# Fitting a helical minibinder to a TIGR00725 family protein

A histidine, whose ring can both pack and form hydrogen bonds, stood out at this site on a TIGR00725 family protein, among helices and glycine-rich loops. A 90-residue minibinder was varied against it, each mutant being built on and compared with the current lead. All structures and binding effects described here, however plausible, were predicted rather than measured.

Target sequence: MRVSVVGGGTITAAQERTAVTVGKTLAANGHTVVCGGLGGTMEAVCRGAKSADGETIGILPTDRRADANEYVDTAIATGLGHARNALVPMNGDAVIALAGSAGTLSEIGFARVYDRPVVGIDTHDIPGVDAVDTPEAAVEALEAAVC

Starting binder: NKKGRKVSPAELMARLRAAAAKGSLEPILQALKDAFDEMGDKADVEEMLRVFLPLIEEASPQFDKVDLVFVFNDFLNYAVANGAPDDDYN

This is the structural model for those sequences.
């Protein structure tokens, strides 16, 4: 399935390791990563997915596909700025939410508006988000919710 | 940046309901901008979103939910341009 991964553009080394493992775990289970296609969480999750031969899709806020991080297989330029945030959860069957600020919060909330299952690791506390501690638990919970 | 006055979640919801009652999307966007500007250094976009999410559900028979999502995202562009933190661009 397509799994949208949302999280901050500026992250700690620990948050980066979590995102890499999420991407790797998704790819190892045959899932496609959808993200905002830029840096931080978005780059780390794509890098993790590529390490397990996974497919990656980046939905960019800018008008240039070349702005995508080097690990994005399919880059979609939108030119929508922050309105692009609405499209990321819209294009996933489910969402994994990692650490982030207001933009990440908006993507989590919009995922719930679209009735997408959302699993979170160390992220915003919003009704309907299943909080888990590990990337493996996140993918397991997501697969159970979509069935 | 500038000193402001806190607009509580309950007050923000009341303003958003009044704006929605006008029957178009622009008053809703303007109410978000006005509250953000009034709060200044006390503005909390996360808190504003937590108020806006139930408004989407409440107003959805009158407005398309996706249109309301984009109204908030237009507000996010405004808020970031006016000093709110941004975690989606590098």
């Amino acid at each position: 399935m397509r799994v949208s991964v949302v999280g901050g553009g500026t992250i700690t080394a620990a948050q980066e390791r979590t995102a890499v493992t999420v991407g790797k775990t998704l790819a190892a289970n045959g899932h496609t990563v959808v993200c905002g296609g830029l840096g931080g969480t978005m780059e780390a999750v794509c890098r993790g997915a590529k390490s397990a031969d996974g497919e990656t899709i980046g939905i960019l806020p800018t008008d240039r596909r070349a702005d995508a991080n080097e690990y994005v297989d399919t880059a979609i330029a939108t030119g929508l700025g922050h309105a692009r945030n609405a499209l990321v959860p819209m294009n996933g069957d489910a969402v994994i939410a990692l650490a982030g600020s207001a933009g990440t919060l908006s993507e989590i909330g919009f995922a719930r508006v679209y009735d997408r299952p959302v699993v979170g690791i160390d992220t915003h506390d919003i009704p309907g988000v299943d909080a888990v501690d590990t990337p493996e638990a996140a993918v397991e919970a997501l697969e159970a919710a979509v069935c | 940046n500038k000193k402001g006055r806190k607009v509580s979640p309950a007050e923000l919801m009341a303003r958003l309901r009044a704006a929605a009652a006008k029957g178009s999307l622009e008053p809703i966007l303007q109410a978000l901008k006005d509250a953000f500007d009034e709060m200044g250094d006390k503005a909390d976009v996360e808190e504003m979103l937590r108020v806006f999410l139930p408004l989407i559900e409440e107003a959805s028979p009158q407005f398309d939910k996706v249109d309301l999502v984009f109204v908030f995202n237009d507000f996010l562009n405004y808020a970031v341009a006016n000093g709110a933190p941004d975690d989606d661009y590098n």

The histidine was target His82, which the starting binder reached with helix 4 and its C-terminal loop. Binder helix 3 lay along target Leu105, Gly109 and Val113.

## The two helices and the tail

The first mutant carried p.Glu57Leu, at a helix 3 glutamate that only grazed target Val113. Predicted binding was essentially unchanged, and the starting design remained the lead. The leucine rested against target Arg112 in a shifted pose, where gains and losses elsewhere may have cancelled out.

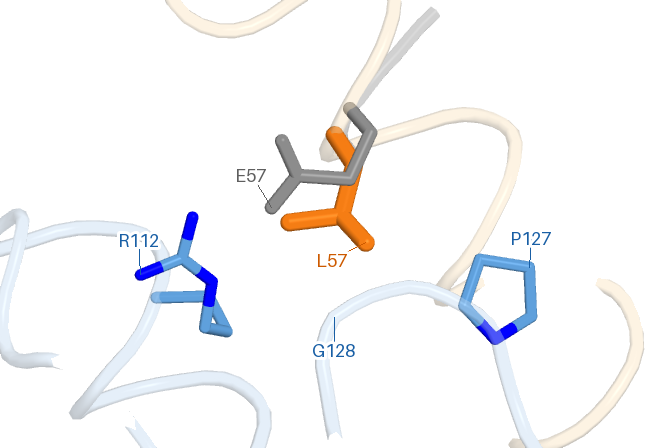
Binder p.Glu57Leu near target Arg112, Pro127 and Gly128, with the old binder overlaid on the new pose, the old side chain gray, the new one orange and target residues blue. Only one of the repeated predictions is pictured each time, with dashes for its possible hydrogen bonds; a bond that most other predictions lack is treated as absent in the text.

Next, p.Asn73Tyr and p.Asp88Ser replaced a helix 4 asparagine lying against target Ala83 and Phe110, and a tail aspartate touching target Gly103. The pair was predicted to be tolerated, without displacing the lead. Tyr73 spread across more of the target and hydrogen-bonded to its Ser106, while Ser88 bonded to target His82 and Asn85. These extra contacts brought no evident benefit.

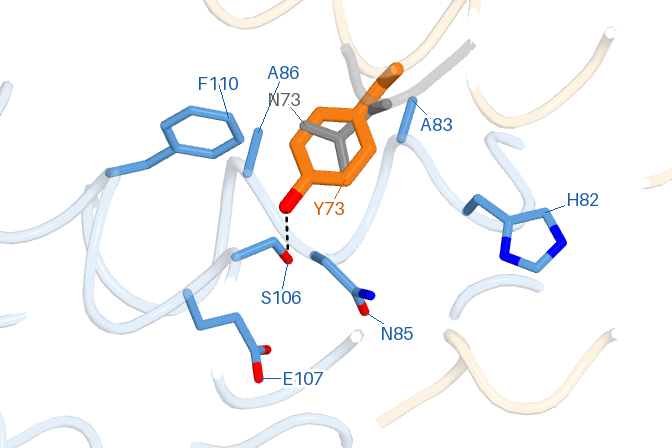
Binder p.Asn73Tyr among target His82, Asn85, Ser106 and Phe110.

The mutation p.Glu46Thr shortened a helix 3 residue that leaned on target Leu105. Predicted binding was reduced, and the mutant was set aside. Thr46 hydrogen-bonded to target His124, but the binder moved, and its Leu49, Leu53 and Asn73 each gave up some packing. In this background, those losses may have outweighed the new bonds.

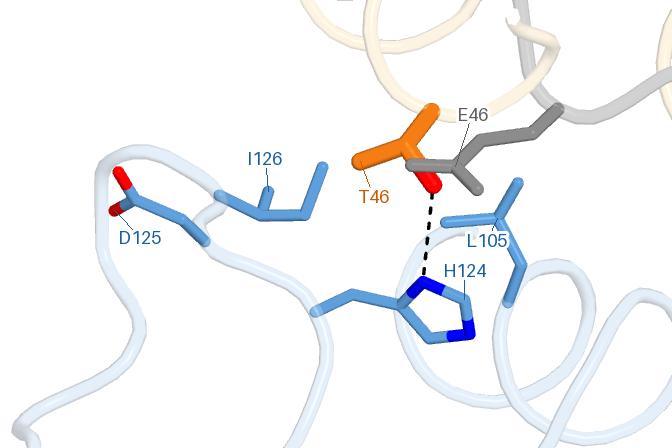
Binder p.Glu46Thr beside target Leu105, His124, Asp125 and Ile126.

Two aromatic rings came in with p.Arg50Phe and p.Asp86Tyr. Arg50, on helix 3, had hydrogen-bonded to the backbone of target Asp125, and Asp86, in the tail, to target His82. This mutant was less likely to bind, by the model, and could not be placed reliably. Losing either polar link could have been responsible.

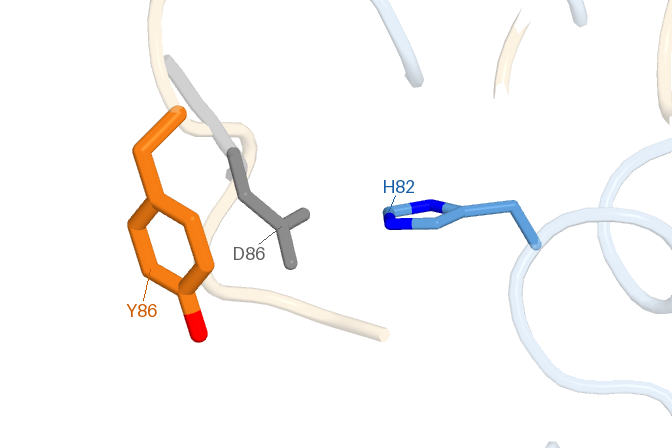
Binder p.Asp86Tyr with target His82.

With p.Val45Leu, a slightly longer side chain replaced a helix 3 valine that had no consistent contact with the target. Predicted binding was greatly improved, and this became the current lead. Leu45 itself only brushed target Ala102 and Leu105, hardly enough to explain the gain. The likelier cause was the accompanying change of pose, which brought binder Glu46 against target His124 and the backbone of Asp125.

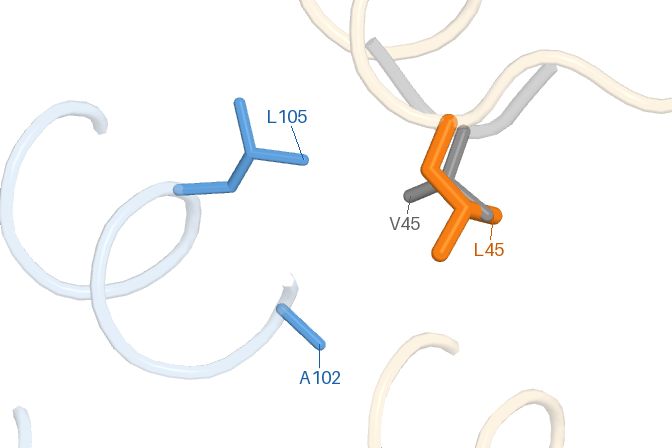
Binder p.Val45Leu near target Ala102 and Leu105, with the old binder superimposed on the new pose.

## Charged side chains around the interface

In the new lead, binder Asp88 hydrogen-bonded to target Thr10, and p.Asp88Leu exchanged it for a hydrocarbon of similar shape. The modelled interaction got much weaker. Leu88 settled on target His82 and Ala102, and the binder shifted, breaking the bonds from its Glu46 to target His124 and Asp125. Since serine had been tolerated earlier in a double mutant, this position may prefer a polar group.

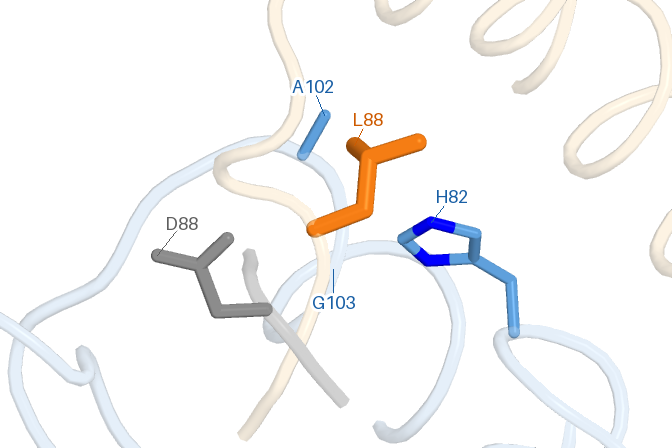
Binder p.Asp88Leu by target His82, Ala102 and Gly103, with the old binder overlaid on the new pose.

On helix 4, p.Lys65Trp and p.Val69Glu changed a lysine at the edge of target Val113 and a valine seated on target Gly109, Phe110 and Val113. The combination was predicted to be severely damaging, and no dependable pose emerged. Burying a carboxylate on that nonpolar patch was a plausible cause, although the bulky tryptophan could have contributed.

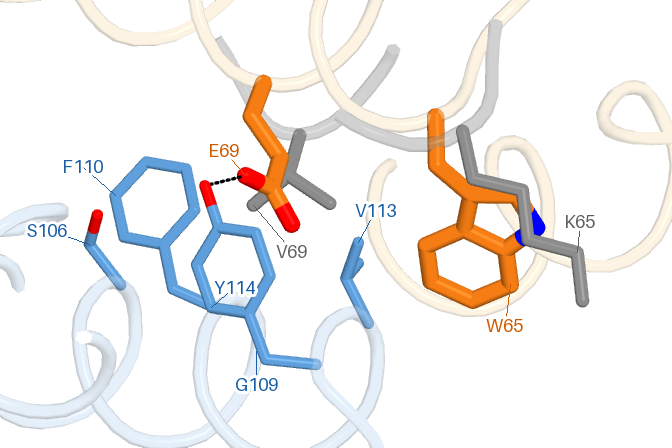
Binder p.Val69Glu and p.Lys65Trp with target Gly109, Phe110, Val113 and Tyr114.

Another pair was p.Glu46Leu and p.Lys65Leu. Glu46 had hydrogen-bonded to target His124 and the Asp125 backbone, despite lying near that aspartate's negative charge, while Lys65 only skimmed target Val113. The mutant was expected to be a far weaker binder, and its placement was uncertain. Leucine cannot make the glutamate's bonds, which suggested position 46, but neither mutation was tested alone.

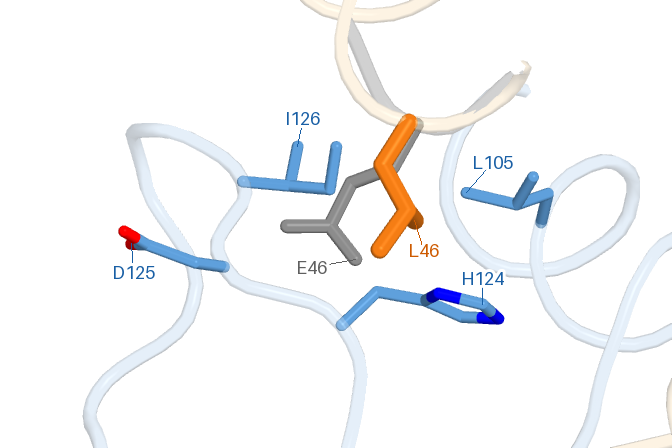
Binder p.Glu46Leu, laid onto the earlier pose, near target Leu105, His124 and Asp125.

## The glycine-rich pocket

The mutation p.Asp87Glu added one methylene to a tail residue tucked among target Gly8, Gly100 and Gly103. Asp87 had hydrogen-bonded to the target backbone from Ser101 through Thr104, and to the hydroxyls of both those residues. Predicted binding was reduced. Glu87 made backbone bonds to target Gly9, Thr10 and Ser101, but the side-chain network was gone. A run of backbone amides can cradle a carboxylate, and glutamate was probably too long for this one.

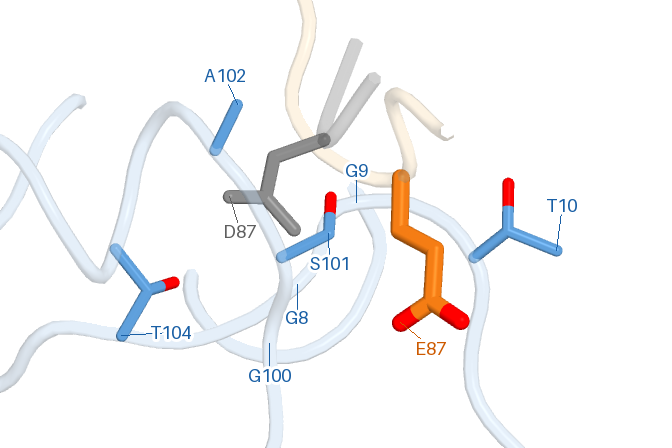
Binder p.Asp87Glu among target Gly8, Gly9, Thr10, Ser101 and Thr104.

The same aspartate, with its bonds to target Ser101 through Thr104 and a backbone link to target Gly9, was then changed by p.Asp87Pro. By the model, this mutant was far less likely to bind. Pro87 lay against target His82 instead, in an altered pose. Proline has neither a carboxylate nor a backbone NH, which may explain why it fared worse than glutamate.

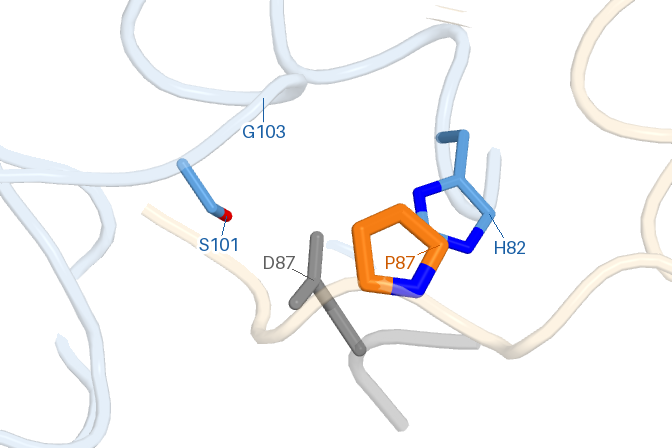
Binder p.Asp87Pro near target His82, Ser101 and Gly103, with the old binder superimposed on the new pose.

## The target's His124 to Pro127 loop

Tried alone, p.Arg50Phe replaced the arginine that bonded to the backbone of target Asp125 and rested on Pro127. The modelled interaction got much weaker, leaving no trustworthy pose to inspect. A phenyl ring cannot donate a hydrogen bond to a backbone carbonyl, and that was the likely deficit.

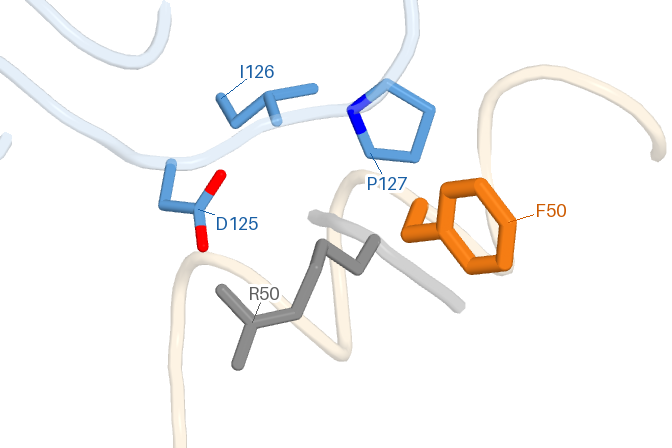
Binder p.Arg50Phe with target Asp125, Ile126 and Pro127.

The following mutant combined p.Glu46Thr with p.Asp86Gly. Glu46 had engaged target His124 and Asp125, while Asp86 bonded through its backbone to target Ser101. The pair was predicted to be advantageous, and both mutations joined Leu45 in the current lead. Thr46 kept a bond to target His124 and touched Ile126, whereas Gly86 made only glancing contact. Relief of repulsion from target Asp125 or a more flexible tail may have helped. Threonine alone had been unfavorable in the starting design, so the benefit could not be assigned to it.

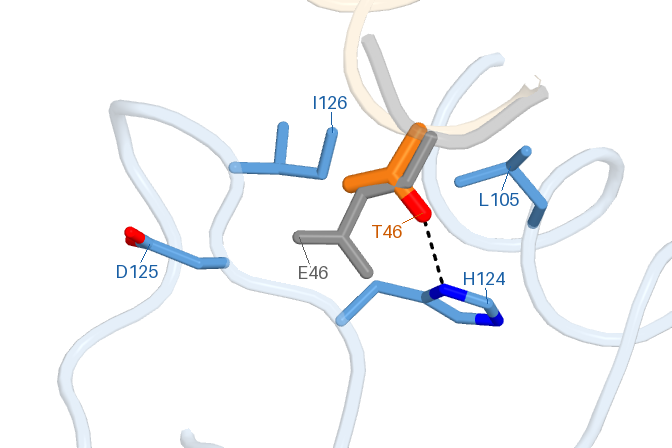
Binder p.Glu46Thr alongside target Leu105, His124, Asp125 and Ile126.

With p.Arg50Val, a short branched residue replaced the arginine, which still reached the target's Asp125 backbone and Pro127. Predicted binding was sharply reduced. Val50 touched target Ile126 and Pro127 but made no hydrogen bond. Together with the phenylalanine result, this suggested that nonpolar contact could not substitute for the arginine's long polar reach.

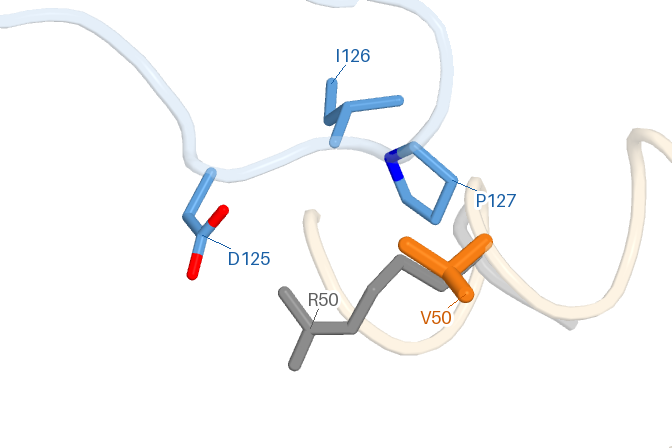
Binder p.Arg50Val beside target Asp125, Ile126 and Pro127.

## Around target His82 and Phe110

The mutations p.Phe70Ala and p.Gly86Asp trimmed a helix 4 ring that covered target Ala83, Ala86 and Phe110, and restored aspartate where glycine had brushed target Ser101 and Ala102. The result was expected to be a much weaker binder. Ala70 scarcely reached target Phe110, and Asp86 only grazed target Ser101. Lost hydrophobic packing seemed the main cause, although the reversion may have added to it.

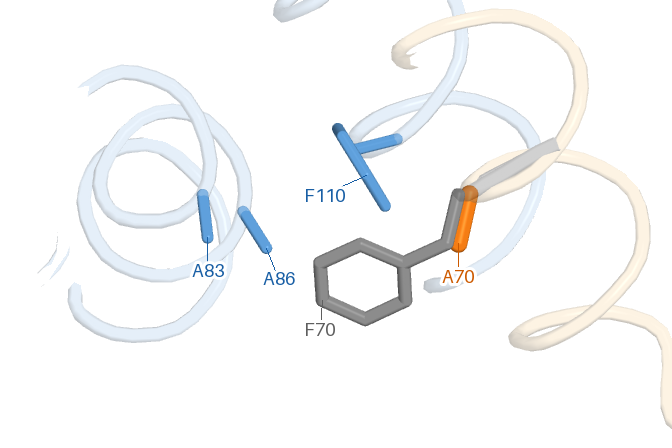
Binder p.Phe70Ala facing target Ala83, Ala86 and Phe110.

Near the end of the tail, p.Tyr89Asp removed a ring lying against target Leu38, Pro61, Gly81 and His82. This was predicted to be tolerated, and the lead kept its tyrosine. Asp89 had only faint contact with target Gly9, but binder Pro85 gained backbone bonds to target Ser101 and Ala102, perhaps in compensation.

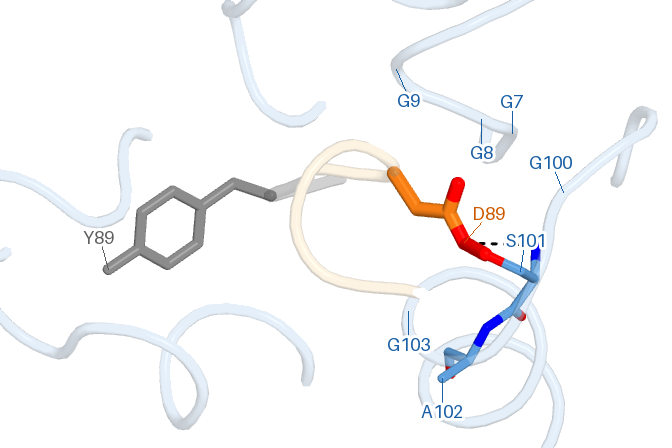
Binder p.Tyr89Asp near target Gly9, Ser101 and Ala102, with the old binder overlaid on the new pose.

The mutation p.Asn73Ile altered a residue that by now hydrogen-bonded to target Asn85, Ser106 and the His82 backbone, while touching Phe110. It was predicted to be highly damaging, and the binder found no convincing placement. Isoleucine's side chain cannot hydrogen-bond, whereas the tyrosine tolerated earlier had bonded to target Ser106, so polarity probably mattered more than size.

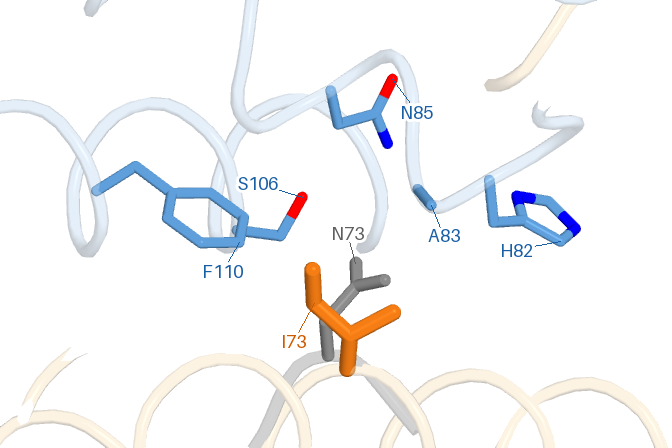
Binder p.Asn73Ile with target His82, Asn85, Ser106 and Phe110.

Then p.Asn77Asp was paired with p.Tyr89Asp. Asn77, on helix 4, had hydrogen-bonded to target His82, and Tyr89 had packed against that histidine and its neighbors. Predicted binding was about the same, and neither mutation was kept. Asp77 stayed against target His82, now bonding through its own backbone, while Asp89 bonded to target Thr10. The new contacts apparently made up for the old.

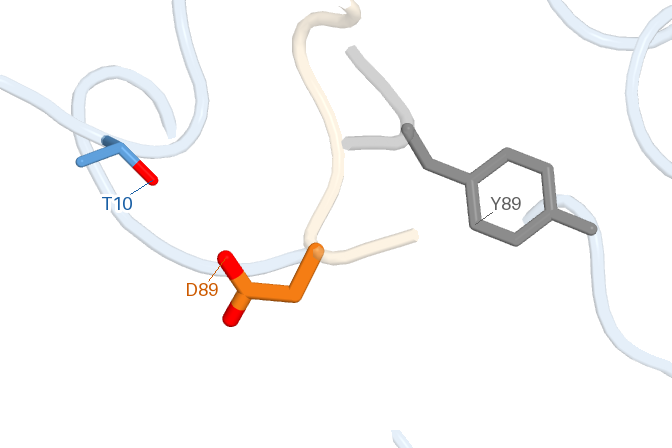
Binder p.Tyr89Asp beside target Thr10, with the old binder superimposed on the new pose.

Also on helix 4, p.Val69Met lengthened the side chain sitting on target Gly109, Phe110 and Val113. The modelled interaction got stronger, making this mutant the current lead. Met69 retained those partners and also reached target Ser106, while binder Leu49 gained contact with target Gly109. A flexible, uncharged chain probably filled this patch more fully.

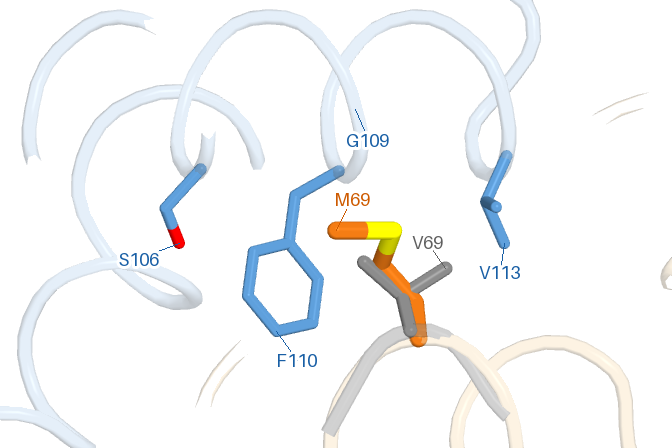
Binder p.Val69Met against target Ser106, Gly109, Phe110 and Val113.

At the binder's C-terminus, p.Tyr89Asp came with p.Asn90Gln. Tyr89 had covered target Leu38, Pro61, Gly81 and His82, while Asn90 touched target Gly103 and bonded through its backbone to target Arg84. Predicted binding was effectively unchanged, so the lead stood. Asp89 touched target Leu38, and Gln90 had no lasting partner. Added backbone bonds from binder Pro85 and Asp87 may have offset the losses.

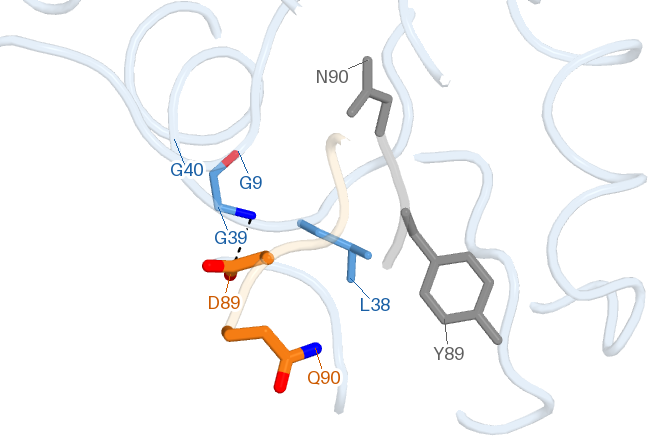
Binder p.Tyr89Asp and p.Asn90Gln near target Gly9, Leu38, Gly39 and Gly40, with the old binder overlaid on the new pose.

## The interface as a whole

The best design overall carried p.Val45Leu, p.Glu46Thr, p.Val69Met and p.Asp86Gly. It was expected to be a far stronger binder than the starting design, and its interface was modelled with confidence.

Final binder: NKKGRKVSPAELMARLRAAAAKGSLEPILQALKDAFDEMGDKADLTEMLRVFLPLIEEASPQFDKVDLMFVFNDFLNYAVANGAPGDDYN

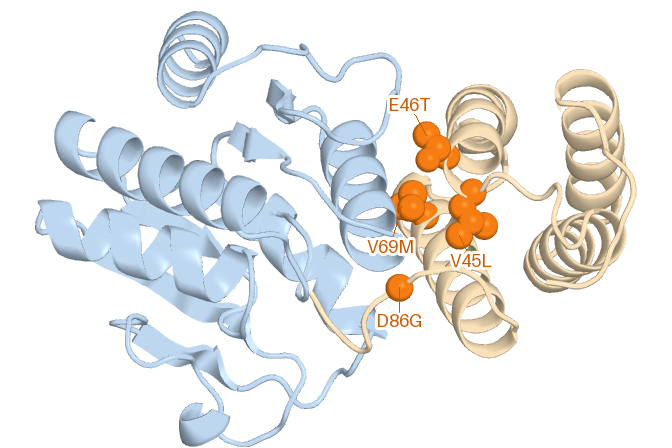
The whole final complex, with the target pale blue, the binder pale orange and side chains that differ from the start shown as orange spheres.

The predictions favored a nonpolar center with well-placed hydrogen bonds around it. On binder helix 3, that meant leucine at 45, apparently for its effect on the pose, a hydrogen-bonding residue at 46 for target His124, and arginine at 50 for the target Asp125 backbone. On helix 4, they favored methionine at 69 and probably phenylalanine at 70 around target Phe110, with asparagine at 73 bonding to target His82, Asn85 and Ser106.

In the binder's tail, the predictions preferred aspartate at 87 to glutamate or proline, and a polar residue at 88 to leucine. Glycine at 86 was supported only in company with threonine at 46. Positions 57, 77, 89 and 90 accepted the substitutions tried, even where the original contacts looked extensive. The choices to avoid, by the model, were purely nonpolar side chains at 50, 73 and 88 and, on the less direct evidence of double mutants, leucine at 46, a negative charge at 69 or a small residue at 70.